Scientist: The target is a DUF4288 domain-containing protein from Bacteroidota, possibly just one domain of it.

Target sequence: MNWFVAKVVYQIISGEGNHAPQFDEQLRLISATSKADAWKKANDIGEEGQYAFQNQQHQKVEWKFINVPEIYPISELKDGMELYSRIEEPGNVADYLAWLRTKSSQWNTPSPLAFLPS

Starting minibinder: MSSEEKRLVQQIRLAKIGPNEWAVRAQRELDDPDLEDFEVEVAPGMVLVVRRNKESGGYTAQLFGTFKKPPSDEEIERIFREALRKAGIDV

Co-folded model of the target and the binder:
């Protein structure tokens, strides 16, 4: 048995699709005998995990399984090992960098310093 | 680094699907092998789904629902715990 990380992708679809297209990209840890076995297990997980329900207005909301676009073997766990990487080419670099700073700052702000309005 | 209490819900994802509508998916793996597959609407527009994980031998519990405002992690945790309690699942 070997370990793999697989990306399983769903599209979130609501009502008649009157919202921006959204995707839920999940990384799943899979134990399998081979990459082919891991790919089959990841697809089974994806298909079994799709779901549709009704909101309070009786409109359908759905997580629709798309596919498994990526699978990588994990040889061992080491502090600092690379599990996943993606090269991004943003349309607006300044906006992207500002967004990165906003995301990063949420981890550097201590919760015990209560300057939140209350 | 920061000390956090162990949370019931292992994954929470939010999507804005309209001006005043947010869809949530929350998830926890359950180790009890004696559960069953089921789903139940725990409130209008809010469903608990429990499915056998064939690969692990346990179960995956998912809460799907919608909100008028983006809920906090704490609110989702409370709702998920209550949904499991009402379904007779002790976590």
């Amino acid at each position: 048995m070997n370990w793999f990380v697989a990306k399983v992708v769903y599209q979130i679809i609501s009502g008649e699709g009157n919202h921006a297209p959204q995707f839920d990209e999940q990384l799943r840890l899979i134990s399998a005998t081979s990459k082919a076995d891991a790919w089959k297990k990841a697809n089974d997980i994806g298909e079994e995990g799709q779901y549709a329900f009704q909101n309070q207005q009786h409109q359908k909301v759905e997580w629709k399984f798309i596919n498994v676009p990526e699978i990588y073997p994990i040889s061992e766990l080491k502090d600092g090992m690379e599990l996943y990487s993606r090269i991004e080419e943003p349309g607006n670099v300044a906006d992207y960098l500002a967004w990165l700073r906003t995301k990063s700052s949420q981890w550097n702000t201590p919760s015990p310093l209560a300057f939140l309005p209350s | 680094m920061s000390s956090e209490e162990k949370r019931l819900v292992q994954q929470i994802r939010l999507a804005k699907i309209g001006p005043n509508e947010w869809a949530v998916r929350a998830q926890r793996e359950l180790d009890d092998p004696d559960l069953e597959d089921f789903e139940v609407e725990v409130a209008p527009g809010m469903v608990l789904v429990v499915r056998r994980n064939k690969e692990s031998g346990g179960y995956t519990a998912q809460l799907f629902g919608t909100f008028k405002k983006p809920p906090s992690d704490e609110e989702i945790e409370r709702i998920f715990r209550e949904a499991l309690r009402k379904a007779g699942i002790d976590v």

Colleague: All structures and binding outcomes here come from prediction, and none from measurement.

Scientist: What does Q27→W/F64→M do to the starting binder?

Colleague: It is expected to reduce affinity sharply. On strand 5, F64 lies against the target's aromatic Y51, F53 and W63, and methionine loses W63. On strand 2, Q27 only grazes the target and tryptophan finds no stable partner. The missing phenyl ring is a plausible cause, though the replacements are not separated. The starting design remains the reference.

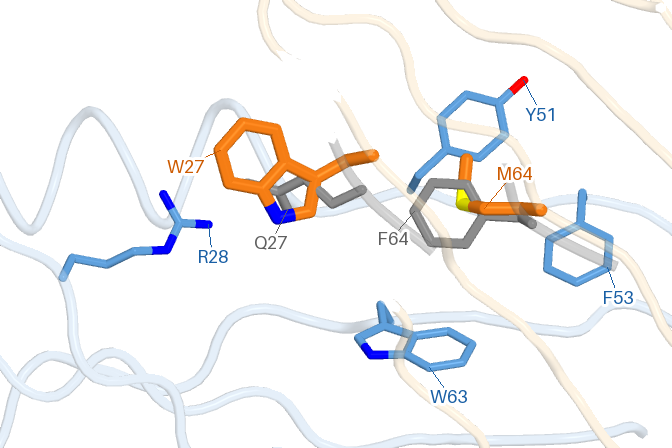
Q27→W/F64→M near target R28, Y51, F53 and W63, with old side chains gray, new ones orange and target residues blue. Only one of the repeated predictions is pictured each time, with dashes for its possible hydrogen bonds; the discussion ignores those that don't recur across predictions.

Scientist: And G65→V?

Colleague: That is a poorer predicted binder. Glycine and valine both just brush target F53 from strand 5. Binder R13 takes over R25's salt bridge to target D24, but the contacts offer no clear explanation.

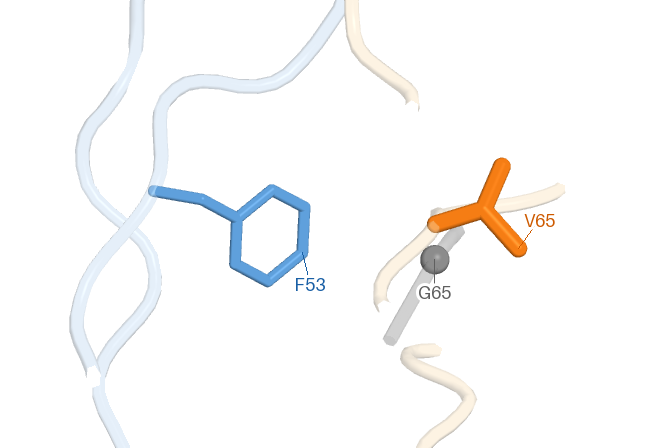
G65→V beside target F53.

Scientist: How about F64→V/T66→I?

Colleague: It is far inferior by the score. The original strand 5 pair covers target Y51, F53, W63 and N55. The new design has no reliably predicted binding arrangement, so its contacts cannot be interpreted.

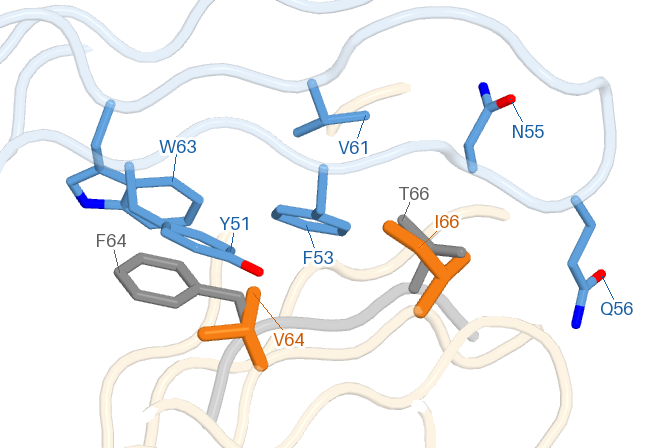
F64→V/T66→I with target Y51, F53, N55 and W63.

Scientist: What comes of I17→R/V47→A?

Colleague: A weaker binder is expected. On strand 1, I17 rests against target S14, H19 and V61. Arginine leaves V61 and hydrogen bonds to target S14, H19, Q22 and the I12 backbone. On strand 4, alanine still touches target Y51, as valine does. The new bonds may not repay the cost of taking a charge out of water, or the smaller alanine may be responsible.

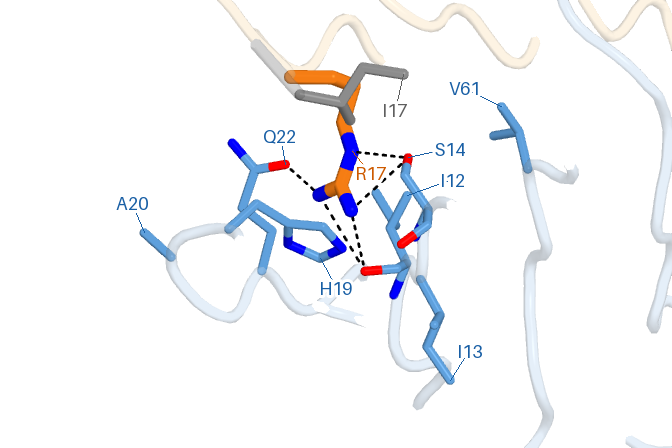
I17→R with target I12, S14, H19, Q22 and V61.

Scientist: And E39→Q/G45→I?

Colleague: The pair is predicted to destabilize the complex. On strand 3, glutamine keeps glutamate's hydrogen bond and packing with target Y51, though a neutral partner may hold the hydroxyl less firmly. Loop residue G45 skims the target, whereas isoleucine sets a greasy side chain against its polar N55 and Q56. Either could matter.

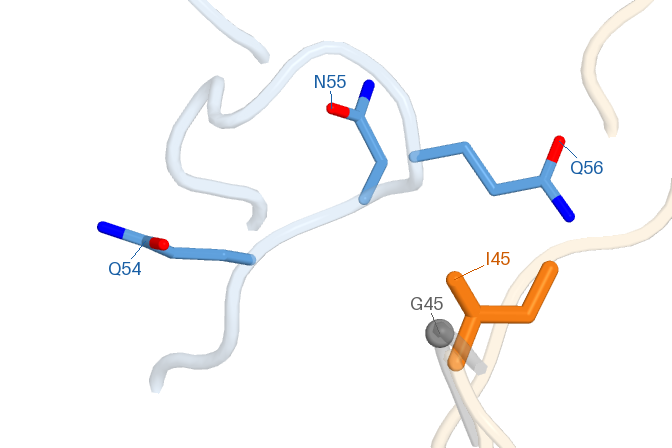
G45→I beside target Q54, N55 and Q56.

Scientist: What about E55→Y/G65→A?

Colleague: This is expected to enhance affinity, and it becomes the reference. Loop residue E55 forms a salt bridge with K41 on a target helix. Tyrosine gives that up, but lies against K41 and I45 and hydrogen bonds to target D44, a fitting role for a ring tipped with a hydroxyl. Binder K54 also gains a salt bridge to D44. A65 hardly meets the target, so tyrosine is the likelier contributor, though neither replacement is tested alone.

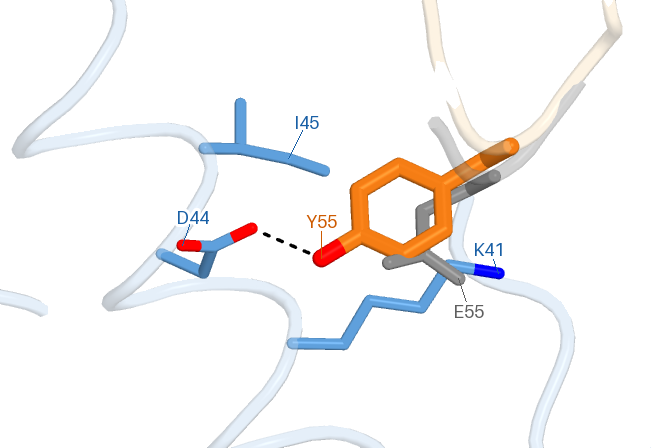
E55→Y with target K41, D44 and I45.

Scientist: What does K16→R do on that background?

Colleague: Predicted affinity is essentially unchanged, so the reference stays. This strand 1 position hydrogen bonds to target Q22 through its backbone, which arginine does equally well.

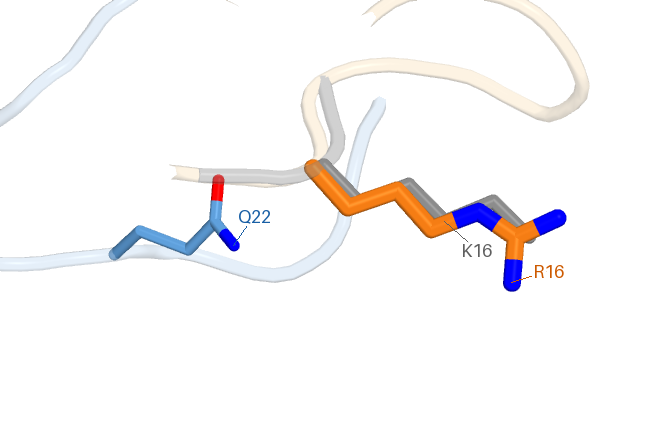
K16→R beside target Q22.

Scientist: And E5→S/F64→A?

Colleague: It is inferior by the score. Loop position 5 has no lasting target contact with either residue. Alanine at 64 keeps target Y51 and F53 but loses W63, and binder V47 slips off Y51. That again suggests the large ring matters.

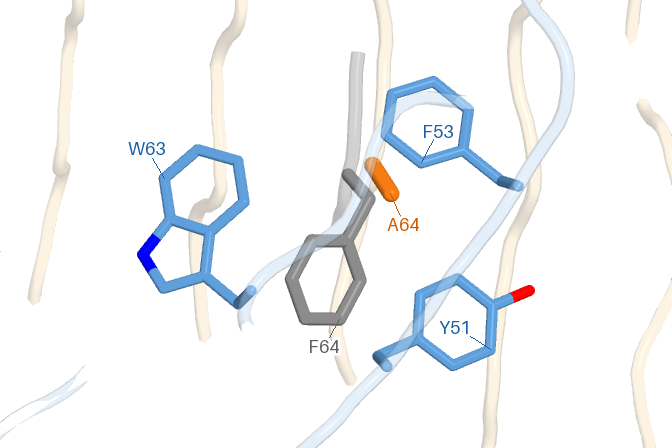
F64→A with target Y51, F53 and W63.

Scientist: How does E5→M/R25→L fare?

Colleague: It is about level with the reference by the score, and is not kept. M5 stays clear of the target. On strand 2, leucine retains arginine's contact with target W63 but loses Q26 and the D24 salt bridge. Binder R13 picks up both partners, which may compensate.

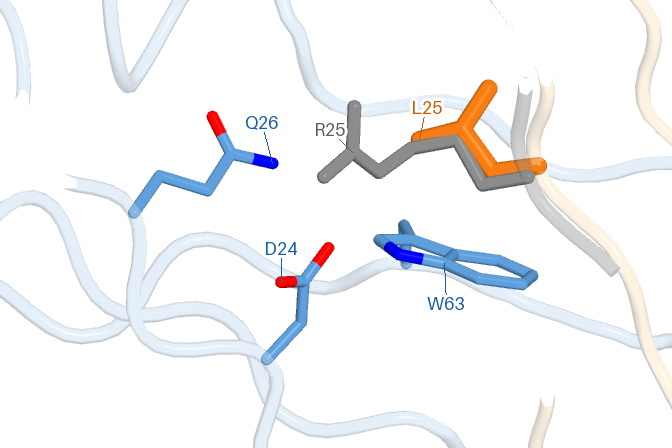
R25→L with target D24, Q26 and W63.

Scientist: And I17→V?

Colleague: It is a better predicted binder and becomes the reference. Valine keeps target S14 and H19 while giving up V61. Nearby, binder A15 now meets target Q22 and binder E21 hydrogen bonds to S14. Binder P44 also gains a backbone hydrogen bond to target Q56. Perhaps the shorter side chain lets strand 1 settle closer.

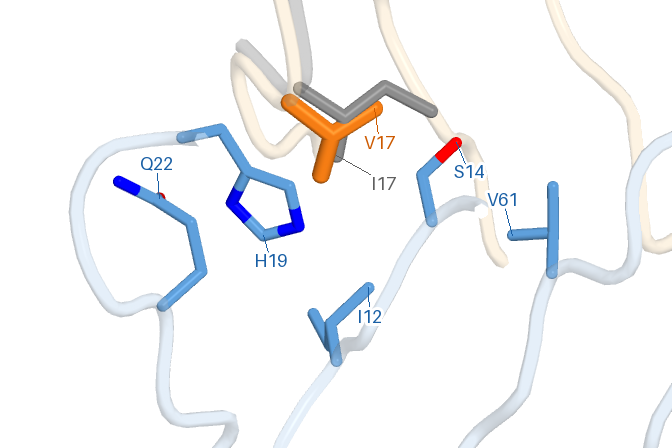
I17→V with target S14, H19, Q22 and V61.

Scientist: What about E39→W/G45→R?

Colleague: Together they are expected to reduce affinity. Tryptophan loses glutamate's hydrogen bond to target Y51 and scarcely reaches that ring. Arginine leans on target N55 and Q56, which glycine only skims. Losing the Y51 bond may be the cost, but arginine could share the blame.

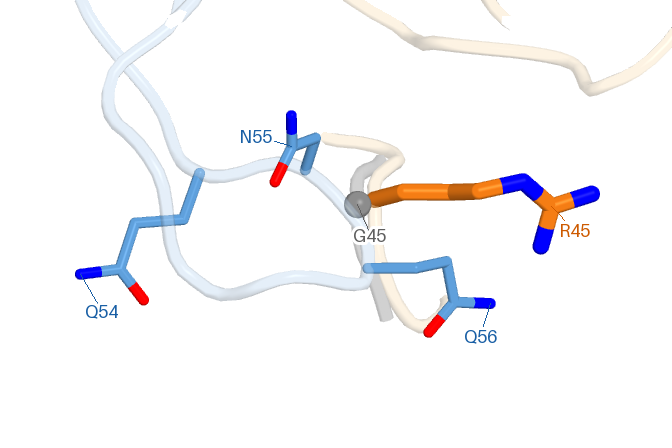
G45→R beside target Q54, N55 and Q56.

Scientist: And F64→I?

Colleague: That replacement is predicted to destabilize the complex. Like methionine and alanine, isoleucine touches target Y51 and F53 but misses W63. Binder K16 also loses its bond to target Q22. As a lone replacement, it gives the clearest sign that hydrophobicity is not enough here: the broad ring seems needed to span all three aromatics.

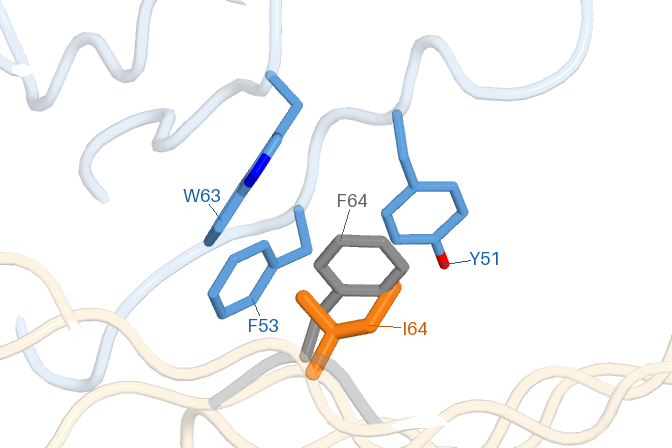
F64→I with target Y51, F53 and W63.

Scientist: What happens with P44→E?

Colleague: Predicted affinity holds about steady, and the reference stands. Proline's backbone hydrogen bond to target Q56 gives way to glutamate resting against the same residue. This loop position appears to tolerate either.

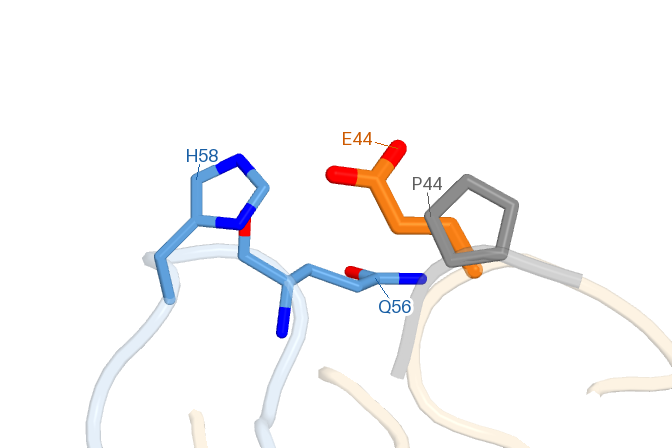
P44→E with target Q56 and H58.

Scientist: And E39→I/V49→L?

Colleague: The design is a poorer predicted binder. Leucine on strand 4 preserves valine's contact with target Y51. Isoleucine at 39 cannot hydrogen bond through its side chain and largely lets go of Y51. That fits a preference for glutamate, although E39 is never replaced alone.

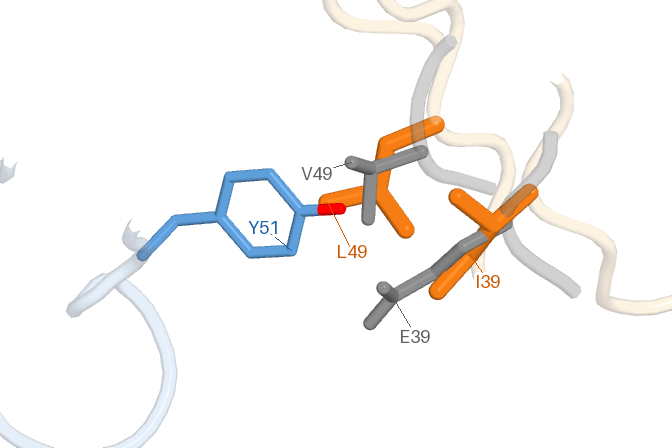
E39→I/V49→L around target Y51.

Scientist: How about R25→N/Y55→L?

Colleague: It is expected to be a weaker binder. Asparagine keeps target W63, and the D24 salt bridge again passes to binder R13. Leucine still covers target K41 and I45 but lacks tyrosine's hydrogen bond to D44, and binder K54 loses D44 too. Since the earlier design with L25 holds level, I suspect the missing tyrosine, though asparagine may contribute.

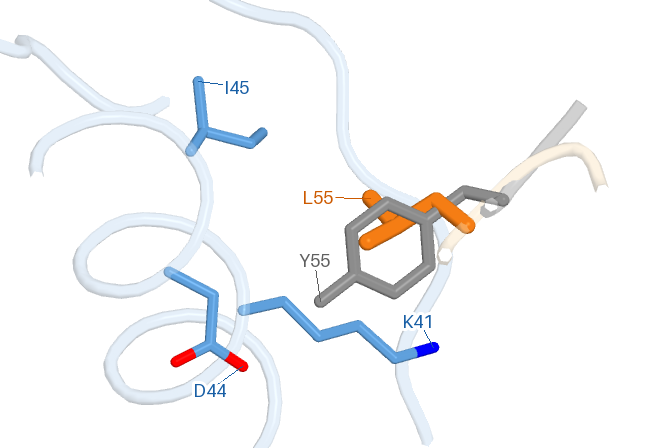
Y55→L with target K41, D44 and I45.

Scientist: And K16→I?

Colleague: It is inferior by the score. The backbone hydrogen bond to target Q22 survives, while the one from binder P44 to target Q56 disappears. Given arginine's result, a long, positive side chain may be preferred, but the contacts do not show why.

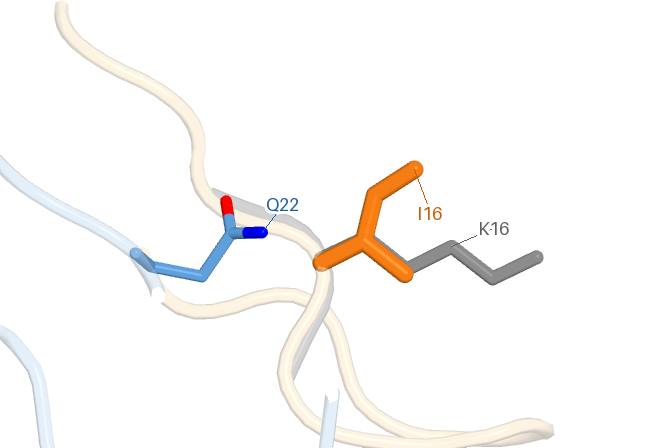
K16→I beside target Q22.

Scientist: What does G45→N do?

Colleague: It leaves predicted affinity about the same and is not kept. Asparagine adds contact with target N55 and Q56, while binder P44 loses its Q56 bond and binder V47 leaves target F53. The gains and losses may cancel.

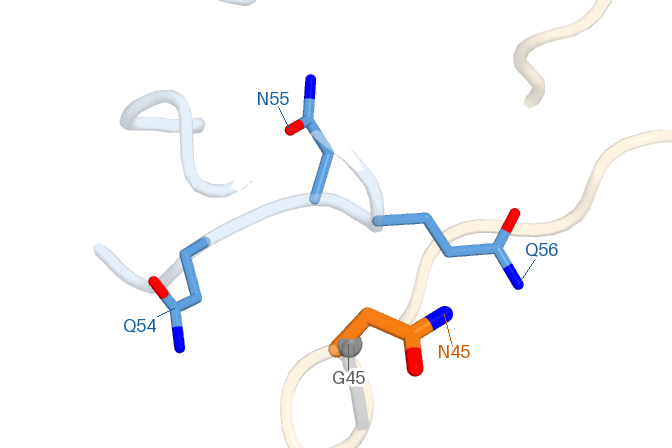
G45→N beside target Q54, N55 and Q56.

Scientist: Which design comes out best overall?

Colleague: The one carrying I17→V/E55→Y/G65→A. It is expected to be a much stronger binder than the start, and its interface is predicted with confidence.

Final sequence: MSSEEKRLVQQIRLAKVGPNEWAVRAQRELDDPDLEDFEVEVAPGMVLVVRRNKYSGGYTAQLFATFKKPPSDEEIERIFREALRKAGIDV

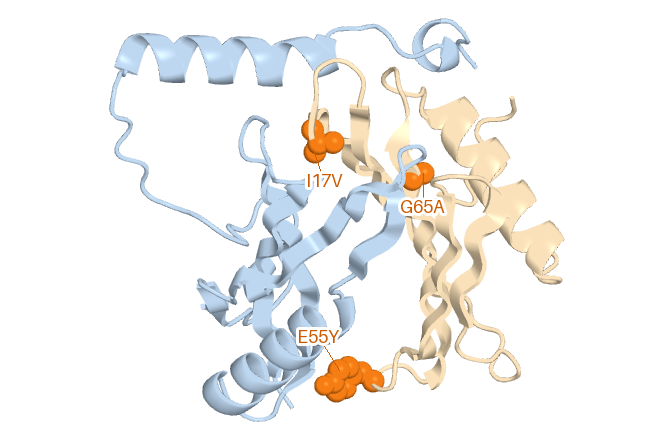
The final complex, with the target pale blue, the binder pale orange and side chains that differ from the start as orange spheres.

Scientist: So what does this target want from a binder?

Colleague: The predictions favor phenylalanine at binder position 64, spanning target Y51, F53 and W63, with A23, V47, V49 and T66 filling in around that patch. They favor glutamate at 39 for target Y51, and tyrosine at 55 beside K54 for the target helix bearing K41, D44, I45 and E48, though that evidence comes from paired replacements. On strand 1, they favor a compact valine at 17 and lysine or arginine at 16. Binder E21 adds hydrogen bonds to target S14 and N55, while positions 25, 44 and 45 accept some variation.

They argue against aliphatic residues at 64, valine at 65 and isoleucine at 16 and, less firmly, against arginine at 17 or giving up the hydrogen bonds at 39 and 55.